Biochemist: The target is a bacterial peptidyl-prolyl cis-trans isomerase: MVAELFAADAPNTVNNFVFLANDGFYDDVIFHRVISGFMIQGGDPTGTGRGGPGYRFNDEPVTRPYDRGTLAMANAGPNTNGSQFFIMHADYPLPPNYTIFGKLTSGEDVVDAIAGAQTGANDRPVDPVAISGVTIAES

The starting design is an antibody Fv: VH: QVQLQESGPGLVAPSQSLSITCTVSGFTRRLKLMNWVRQPPGKGLEWLGMIDALGNTDYNSALKSRLSISKDNSKSQVFLKMNSLHTDDTARYYCARLIQLKMGYWGQGTTLTVSS VL: DIVLTQSPASLSASVGETVTITCRASGNIDDFLAWYQQKQGKSPQLLVYSASRLEDGVPSRFSGSGSGTQYSLKINSLQPEDFGSYYCQHIYDPPYTFGGGTKLEIK

This is the structural model for those sequences.
């Protein structure tokens, strides 16, 4: 998968994602919650959905729709961003409560494959797919 | 292949401090979700604490005032420090790595005896 | 802190028998439960994670089950190498506590 990050829209969120990616924070982290027709969610190193980076930071304004391929931050209410994020599997009408920080430019077929995985309780894949690594490039 | 190896002083007097090192080999960039577990002779397993990729720690609630976990990514080492040792701290000390919902990598353990 | 209560604390059985060990949590742990085997003088070995998932290389005679606060490890057709101690552990929230253990002995 390749994504464009929206540093102008969400500078703090993009900086956080870049910091964690370059640190290796996301290496071997699973997509622990997967809902076909909606999104795939990961970015918790514990894989339980209850973890994060040990800090929280503020939301940034949402100025884009939650279209297929959008990258957005998961949260537990206002201003509770940590490390968990989701990628939209399909266009979905979410309220503007989840900071959008990027969009896929390629690899939507990889999202389709992950979203199609068999799931058990709490939308957890039976055989979770992990992120092998994240490479950050500036252009 | 990932391997974990603990090393420590073996024998320490009461009231002194313990420092045990877990050396990780066969692994790549960052030490993540490294756990410490101990087992007194003839007794069960006791979780001591954990350190995550960013250096955040969590500790056993009963022992947290005496425990400190730290790491050095450049040396691939995780450290357990315990202050104010008692004879009850005599145990085998293990490090273990939690990844993808499982704690599948364990060291062989190192024995600490606390005795005058 | 979530407390795990294992039962029985010890168990005698013969080769070929089927045994079940239980682990009860003081609060919901959402299937974030592991089972370990430990032979005398050795490190713990992971058998089951996520309540019911077998670790690679673990014989199919081992199985885990349960949900919420009640979990079990079942060993069908015991083999001589299965005697030892068994522990449950949760990874729901820190502290990642262990059960008190079950010693499985040959009858």
């Amino acid at each position: 998968m390749v994504a464009e990050l929206f540093a102008a829209d969400a500078p703090n969120t993009v900086n956080n994602f870049v910091f964690l990616a370059n640190d290796g924070f996301y290496d071997d982290v699973i997509f622990h919650r997967v809902i076909s027709g909606f999104m795939i969610q990961g970015g918790d190193p514990t894989g339980t959905g209850r973890g994060g980076p040990g800090y929280r930071f503020n939301d940034e304004p949402v100025t884009r729709p939650y279209d297929r391929g959008t990258l957005a931050m998961a949260n537990a209410g206002p201003n509770t961003n940590g490390s968990q994020f989701f990628i939209m599997h399909a266009d979905y009408p979410l309220p503007p409560n989840y900071t959008i920080f990027g969009k896929l430019t390629s690899g939507e077929d990889v999202v389709d494959a992950i979203a199609g995985a068999q799931t058990g309780a709490n939308d957890r894949p039976v055989d979770p797919v992990a992120i092998s690594g994240v490479t950050i490039a500036e252009s | 292949q990932v391997q974990l190896q603990e090393s420590g002083p073996g024998l320490v007097a009461p009231s002194q401090s313990l420092s045990i090192t877990c050396t990780v080999s066969g692994f790549t960039r960052r030490l993540k979700l490294m756990n410490w577990v101990r087992q007194p002779p003839g007794k069960g397993l006791e979780w001591l604490g954990m350190i995550d990729a960013l250096g955040n720690t969590d500790y056993n609630s009963a022992l947290k005032s005496r425990l400190s976990i730290s790491k050095d990514n450049s040396k691939s080492q995780v450290f357990l420090k315990m202050n104010s040792l008692h004879t009850d701290d005599t145990a085998r000390y293990y490090c273990a790595r939690l990844i993808q919902l499982k704690m599948g990598y364990w060291g062989q353990g190192t024995t600490l005896t606390v005795s005058s | 802190d979530i407390v795990l209560t294992q039962s029985p604390a010890s168990l005698s059985a013969s080769v070929g028998e089927t045994v079940t060990i239980t682990c009860r949590a003081s609060g919901n742990i959402d299937d974030f439960l592991a089972w370990y085997q430990q032979k005398q003088g050795k490190s713990p070995q992971l058998l089951v994670y996520s309540a019911s998932r077998l670790e690679d290389g673990v014989p199919s005679r081992f199985s885990g089950s349960g949900s919420g606060t009640q979990y079990s490890l079942k060993i069908n057709s015991l083999q001589p190498e299965d005697f030892g101690s068994y522990y449950c552990q949760h990874i729901y929230d820190p502290p990642y506590t262990f059960g008190g253990g079950t010693k499985l002995e040959i009858k």

How does it sit on the target?

Structural biologist: With residues numbered sequentially along each chain, heavy R29 and R30 form salt bridges with target D27 and D23. Heavy L54 rests on a hydrophobic patch around target F19, while CDR-H3 lies along the target loops carrying D28, I30 and T48. Light Y92 and D93 meet target R50. All structures and outcomes here are computed, so each verdict comes from a predicted interface rather than an experiment.

Biochemist: The first variant combines heavy L54F and L101W. L54 touches target F19, L20, F25 and P53, and L101 touches target I30, G47 and T48. What happens?

Structural biologist: Predicted affinity decreases sharply, and no reliable pose emerges. The larger rings may crowd sites that accommodate leucine, but neither mutation can be blamed separately.

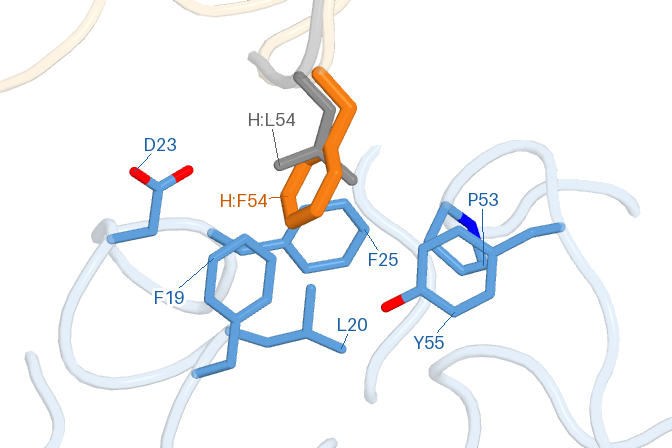
Heavy L54F near target F19, L20, F25 and P53, with the old side chain gray, the new one orange and target residues blue. Each close-up shows one of several predicted models, with close polar atoms joined by dashes; the text counts only contacts that most of the models share.

Biochemist: What about heavy F27K and A53L with light F32W? F27 has no stable target contact, A53 grazes target D23 and F25, and F32 lies against target T48 and R124.

Structural biologist: The modelled interaction gets much weaker. The antibody cannot be placed with confidence, so there are no contacts to explain why.

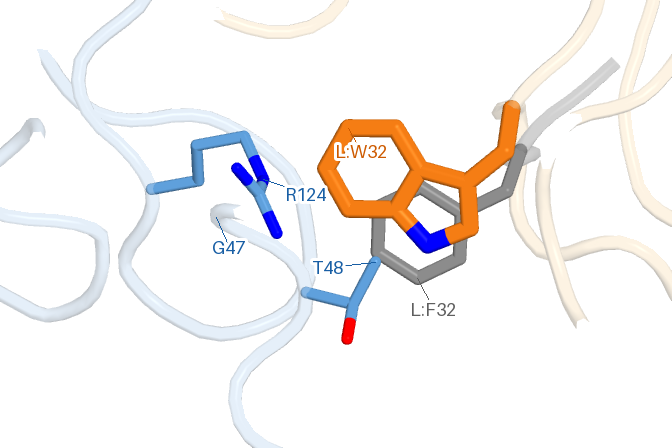
Light F32W beside target G47, T48 and R124.

Biochemist: And heavy T28S alone, at a CDR-H1 position with no lasting hold on the target?

Structural biologist: Predicted affinity is essentially unchanged. Serine makes no steady contact either, which fits a conservative swap outside the interface. The starting design remains the parent.

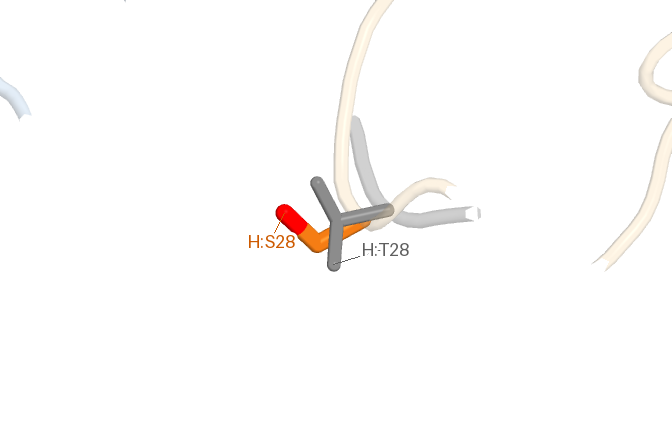
Heavy T28S, with no target residue close enough to draw.

Biochemist: Next come heavy R29T and A53Y with light R53Q. Heavy R29 pairs with target D27, and heavy A53 brushes target D23 and F25. Light R53 contacts target V126 and pairs with D127. What is the result?

Structural biologist: There is a large decrease in predicted affinity, and the pose becomes uncertain. Removing two salt-bridging arginines could be responsible, as could fitting tyrosine into the space of an alanine.

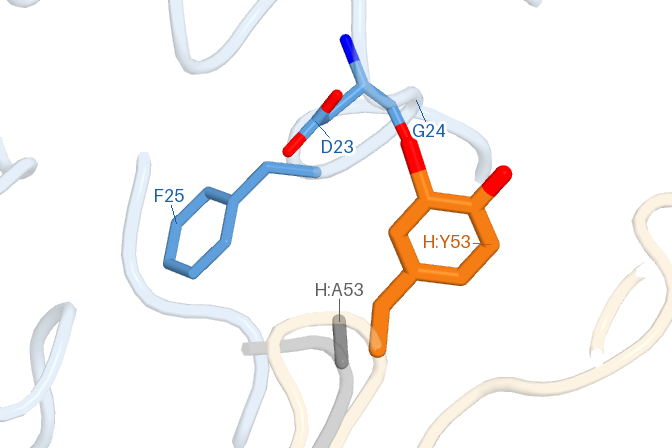
Heavy A53Y beside target D23, G24 and F25.

Biochemist: How do heavy R30N and Q100S fare with light F32L? R30 pairs with target D23, Q100 hydrogen-bonds to the target D28 backbone and touches I30, and F32 meets target T48 and R124.

Structural biologist: The modelled interaction gets stronger, and this becomes the parent. Heavy N30 hydrogen-bonds to target D23 without the salt bridge, and light L32 keeps only target T48. Heavy S100 bonds to the backbones of target D28 and I30, while its own backbone bonds to that of target P45. The short serine may let CDR-H3 settle closer, though no single mutation can be credited.

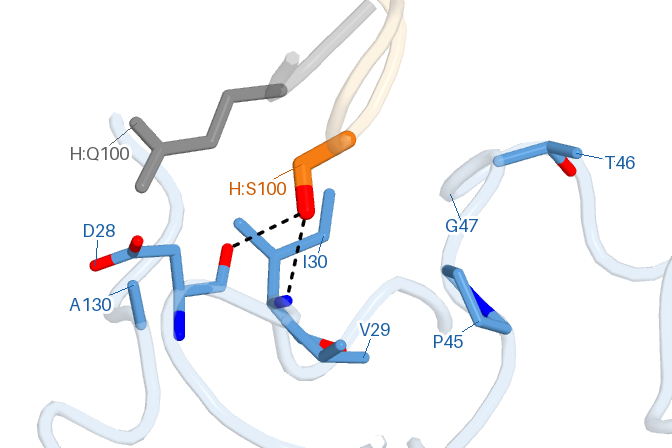
Heavy Q100S among target D28, I30 and P45.

Biochemist: On that parent, what do heavy F27L and T28S do? Neither old residue consistently touches the target.

Structural biologist: Predicted affinity increases, and both are carried forward. The new residues make no steady contact themselves, but heavy R29 gains a hydrogen bond to the target N22 backbone, and heavy K32 now touches target P45. That suggests an adjustment in the shape of CDR-H1.

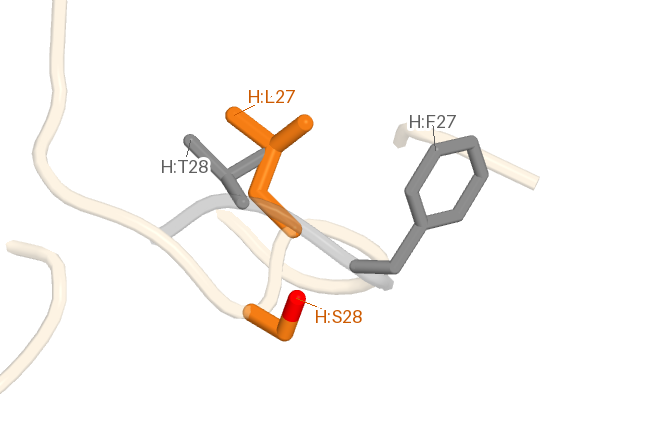
Heavy F27L and T28S, with the old binder laid onto the new pose and no target residue near enough to draw.

Biochemist: Heavy K32 hydrogen-bonds to the backbones of target G24 and D27 and lies against F25 and P45. What does K32W do?

Structural biologist: It makes the modelled interaction weaker. Tryptophan keeps the G24 bond and leans on D27, but loses the D27 bond and the F25 and P45 contacts. Lysine's slender chain and terminal amine probably suit this stretch of backbone better.

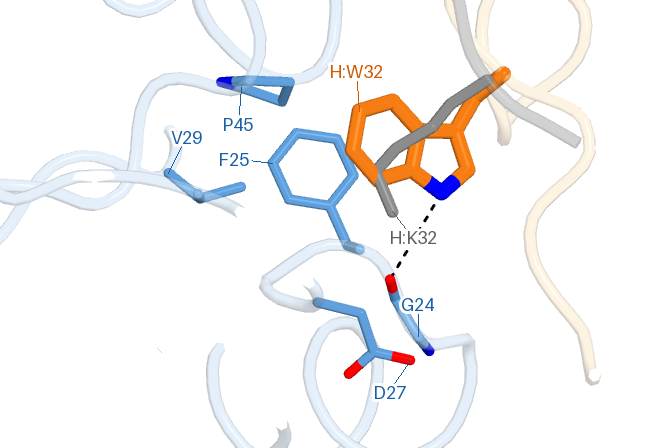
Heavy K32W near target G24, F25, D27 and P45.

Biochemist: What about K32Y at that lysine, together with heavy L101T? L101 touches target I30, G47, T48 and R124 and shares a backbone hydrogen bond with T46.

Structural biologist: Predicted affinity decreases steeply. Heavy Y32 retains only the bond to target D27, while heavy T101 loses target I30 and R124. Both sites appear less well fitted, but their costs cannot be separated.

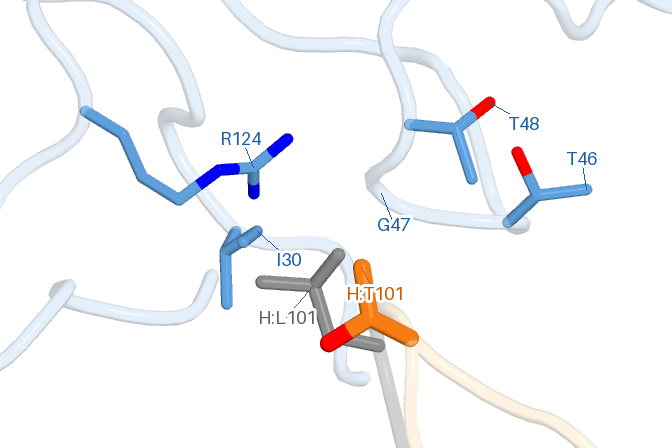
Heavy L101T beside target I30, T46, G47, T48 and R124.

Biochemist: Heavy D52, in CDR-H2, has no regular partner on the target. How about D52W?

Structural biologist: This gives a stronger modelled interaction and becomes the parent. The tryptophan rests against target T46 and G51, although heavy R29 and N56 lose their bonds to target N22 and P53. Glycine leaves backbone exposed for a flat ring to cover, and that added packing probably outweighs the losses.

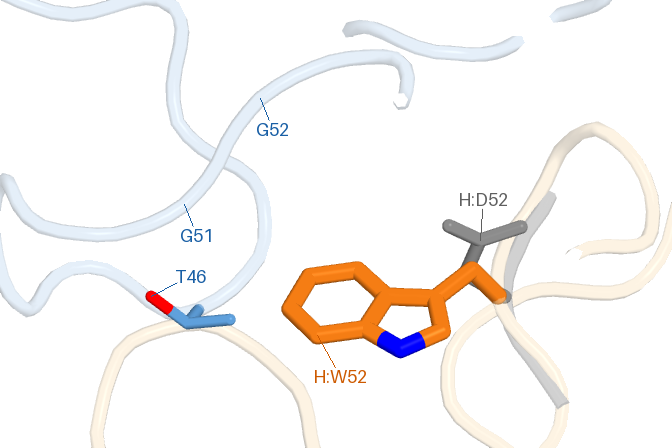
Heavy D52W next to target T46, G51 and G52.

Biochemist: Heavy L101 still sits among target I30, G47, T48 and R124. What happens with L101I?

Structural biologist: Predicted affinity decreases. Isoleucine keeps the other contacts there but misses target I30, and heavy K32 loses its packing against target F25 and P45. Like threonine, isoleucine branches next to the backbone, which may be a poor shape for reaching I30.

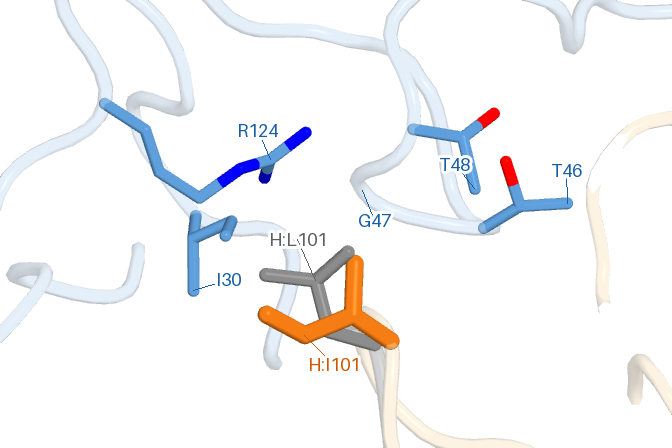
Heavy L101I among target I30, T46, G47, T48 and R124.

Biochemist: Consider heavy L33F, I99L and S100G. L33 touches target P45 and T46, I99 touches target D28 and P45, and S100 bonds to target D28, I30 and P45. How does that variant fare?

Structural biologist: The modelled interaction is far weaker, with no dependable pose to explain it. Glycine removes the serine hydroxyl and may loosen the loop, while the other mutations could disturb packing around target P45.

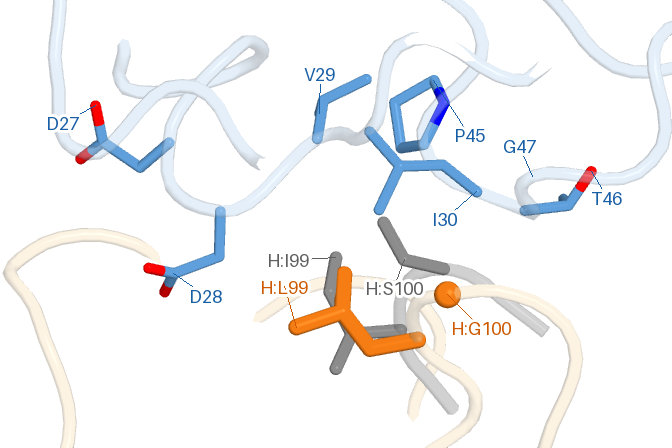
Heavy S100G and I99L near target D28, I30 and P45.

Biochemist: And heavy L101Y, replacing the leucine that meets target I30, G47, T48 and R124?

Structural biologist: A large decrease in predicted affinity follows. Tyrosine keeps target I30, G47, R124 and the T46 backbone bond, but loses T48. Its ring may fit awkwardly, although the contacts alone hardly explain so large an effect.

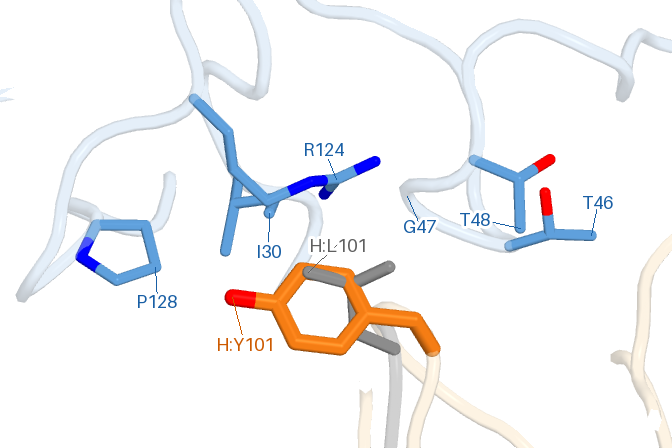
Heavy L101Y among target I30, G47, T48, R124 and P128.

Biochemist: What of heavy L54A and I99S with light L32F? L54 now contacts target F19, P53 and Y55, I99 meets target D28 and P45, and L32 meets target T48.

Structural biologist: Together they decrease predicted affinity. Heavy A54 contacts target P53, G54 and Y55 but loses F19. Heavy S99 only skims target P45, and heavy R97 loses a salt bridge with target D28. Light F32 regains target R124, apparently too little to offset the reduced hydrophobic packing.

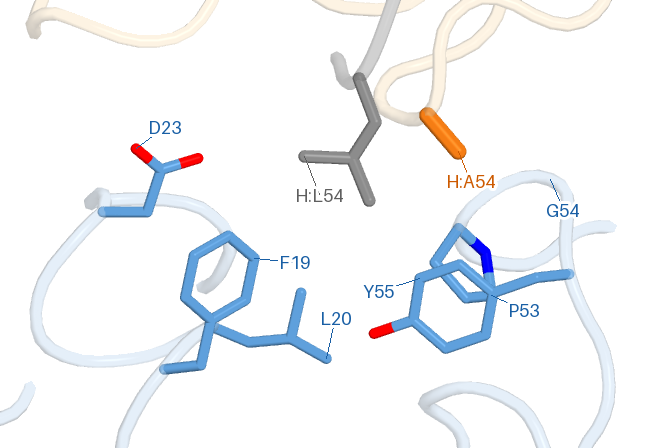
Heavy L54A beside target F19, P53, G54 and Y55.

Biochemist: And heavy N30R with S100Q, restoring two starting residues? N30 hydrogen-bonds to target D23, and S100 to target D28, I30 and P45.

Structural biologist: The modelled interaction gets much weaker. Heavy R30 recovers its salt bridge with target D23, but heavy Q100 lacks the bonds to target I30 and P45, and heavy R29 and K32 lose contact with target G24. So the replaced pair matters, plausibly through serine's hydrogen bonds, though neither mutation is isolated.

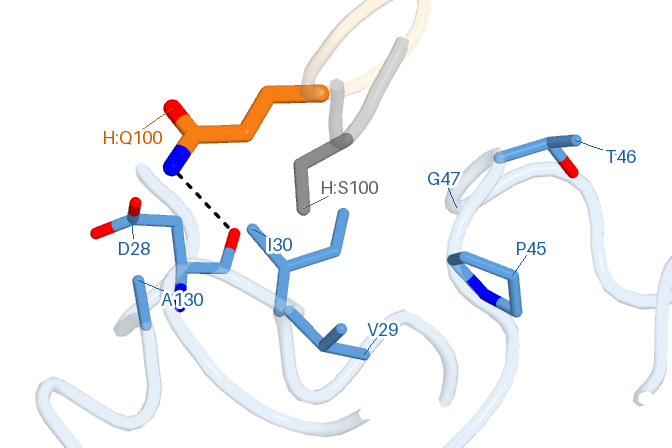
Heavy S100Q among target D28, I30 and P45.

Biochemist: Which design is best overall?

Structural biologist: The one carrying heavy F27L, T28S, R30N, D52W and Q100S with light F32L, whose predicted affinity is far above that of the start. Its sequence is: VH: QVQLQESGPGLVAPSQSLSITCTVSGLSRNLKLMNWVRQPPGKGLEWLGMIWALGNTDYNSALKSRLSISKDNSKSQVFLKMNSLHTDDTARYYCARLISLKMGYWGQGTTLTVSS VL: DIVLTQSPASLSASVGETVTITCRASGNIDDLLAWYQQKQGKSPQLLVYSASRLEDGVPSRFSGSGSGTQYSLKINSLQPEDFGSYYCQHIYDPPYTFGGGTKLEIK

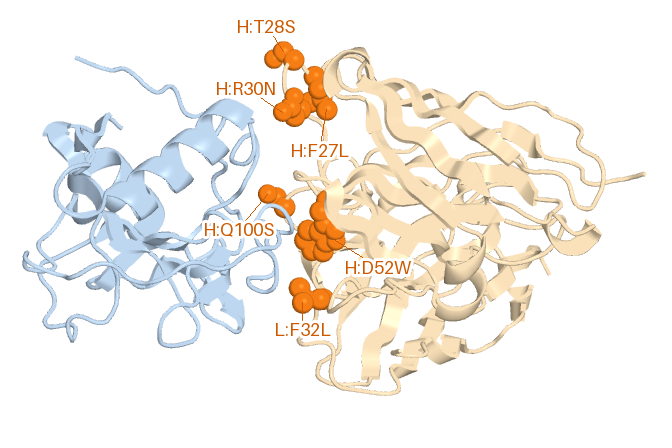
The whole final complex, with the target pale blue, the binder pale orange and side chains that differ from the start as orange spheres.

Biochemist: What does this target want from a binder?

Structural biologist: The predictions favor hydrogen bonds to its exposed loop backbone, from slender heavy K32 and small heavy S100, the latter alongside heavy N30. They also favor fitted hydrophobic side chains: heavy L101 spanning target I30 and T48, heavy W52 over target T46 and G51, and probably heavy L54 by target F19 and heavy L33 and I99 around target P45. Heavy R29 and R97 and light D93 complement target D27, D28 and R50, though no variant isolates those charges. The predictions argue against aromatics at heavy 32, rings or beta-branched residues at heavy 101, and restoring the long side chains at heavy 30 and 100 together. Bulk at heavy 53 also looks unfavorable, though it appears only alongside other mutations.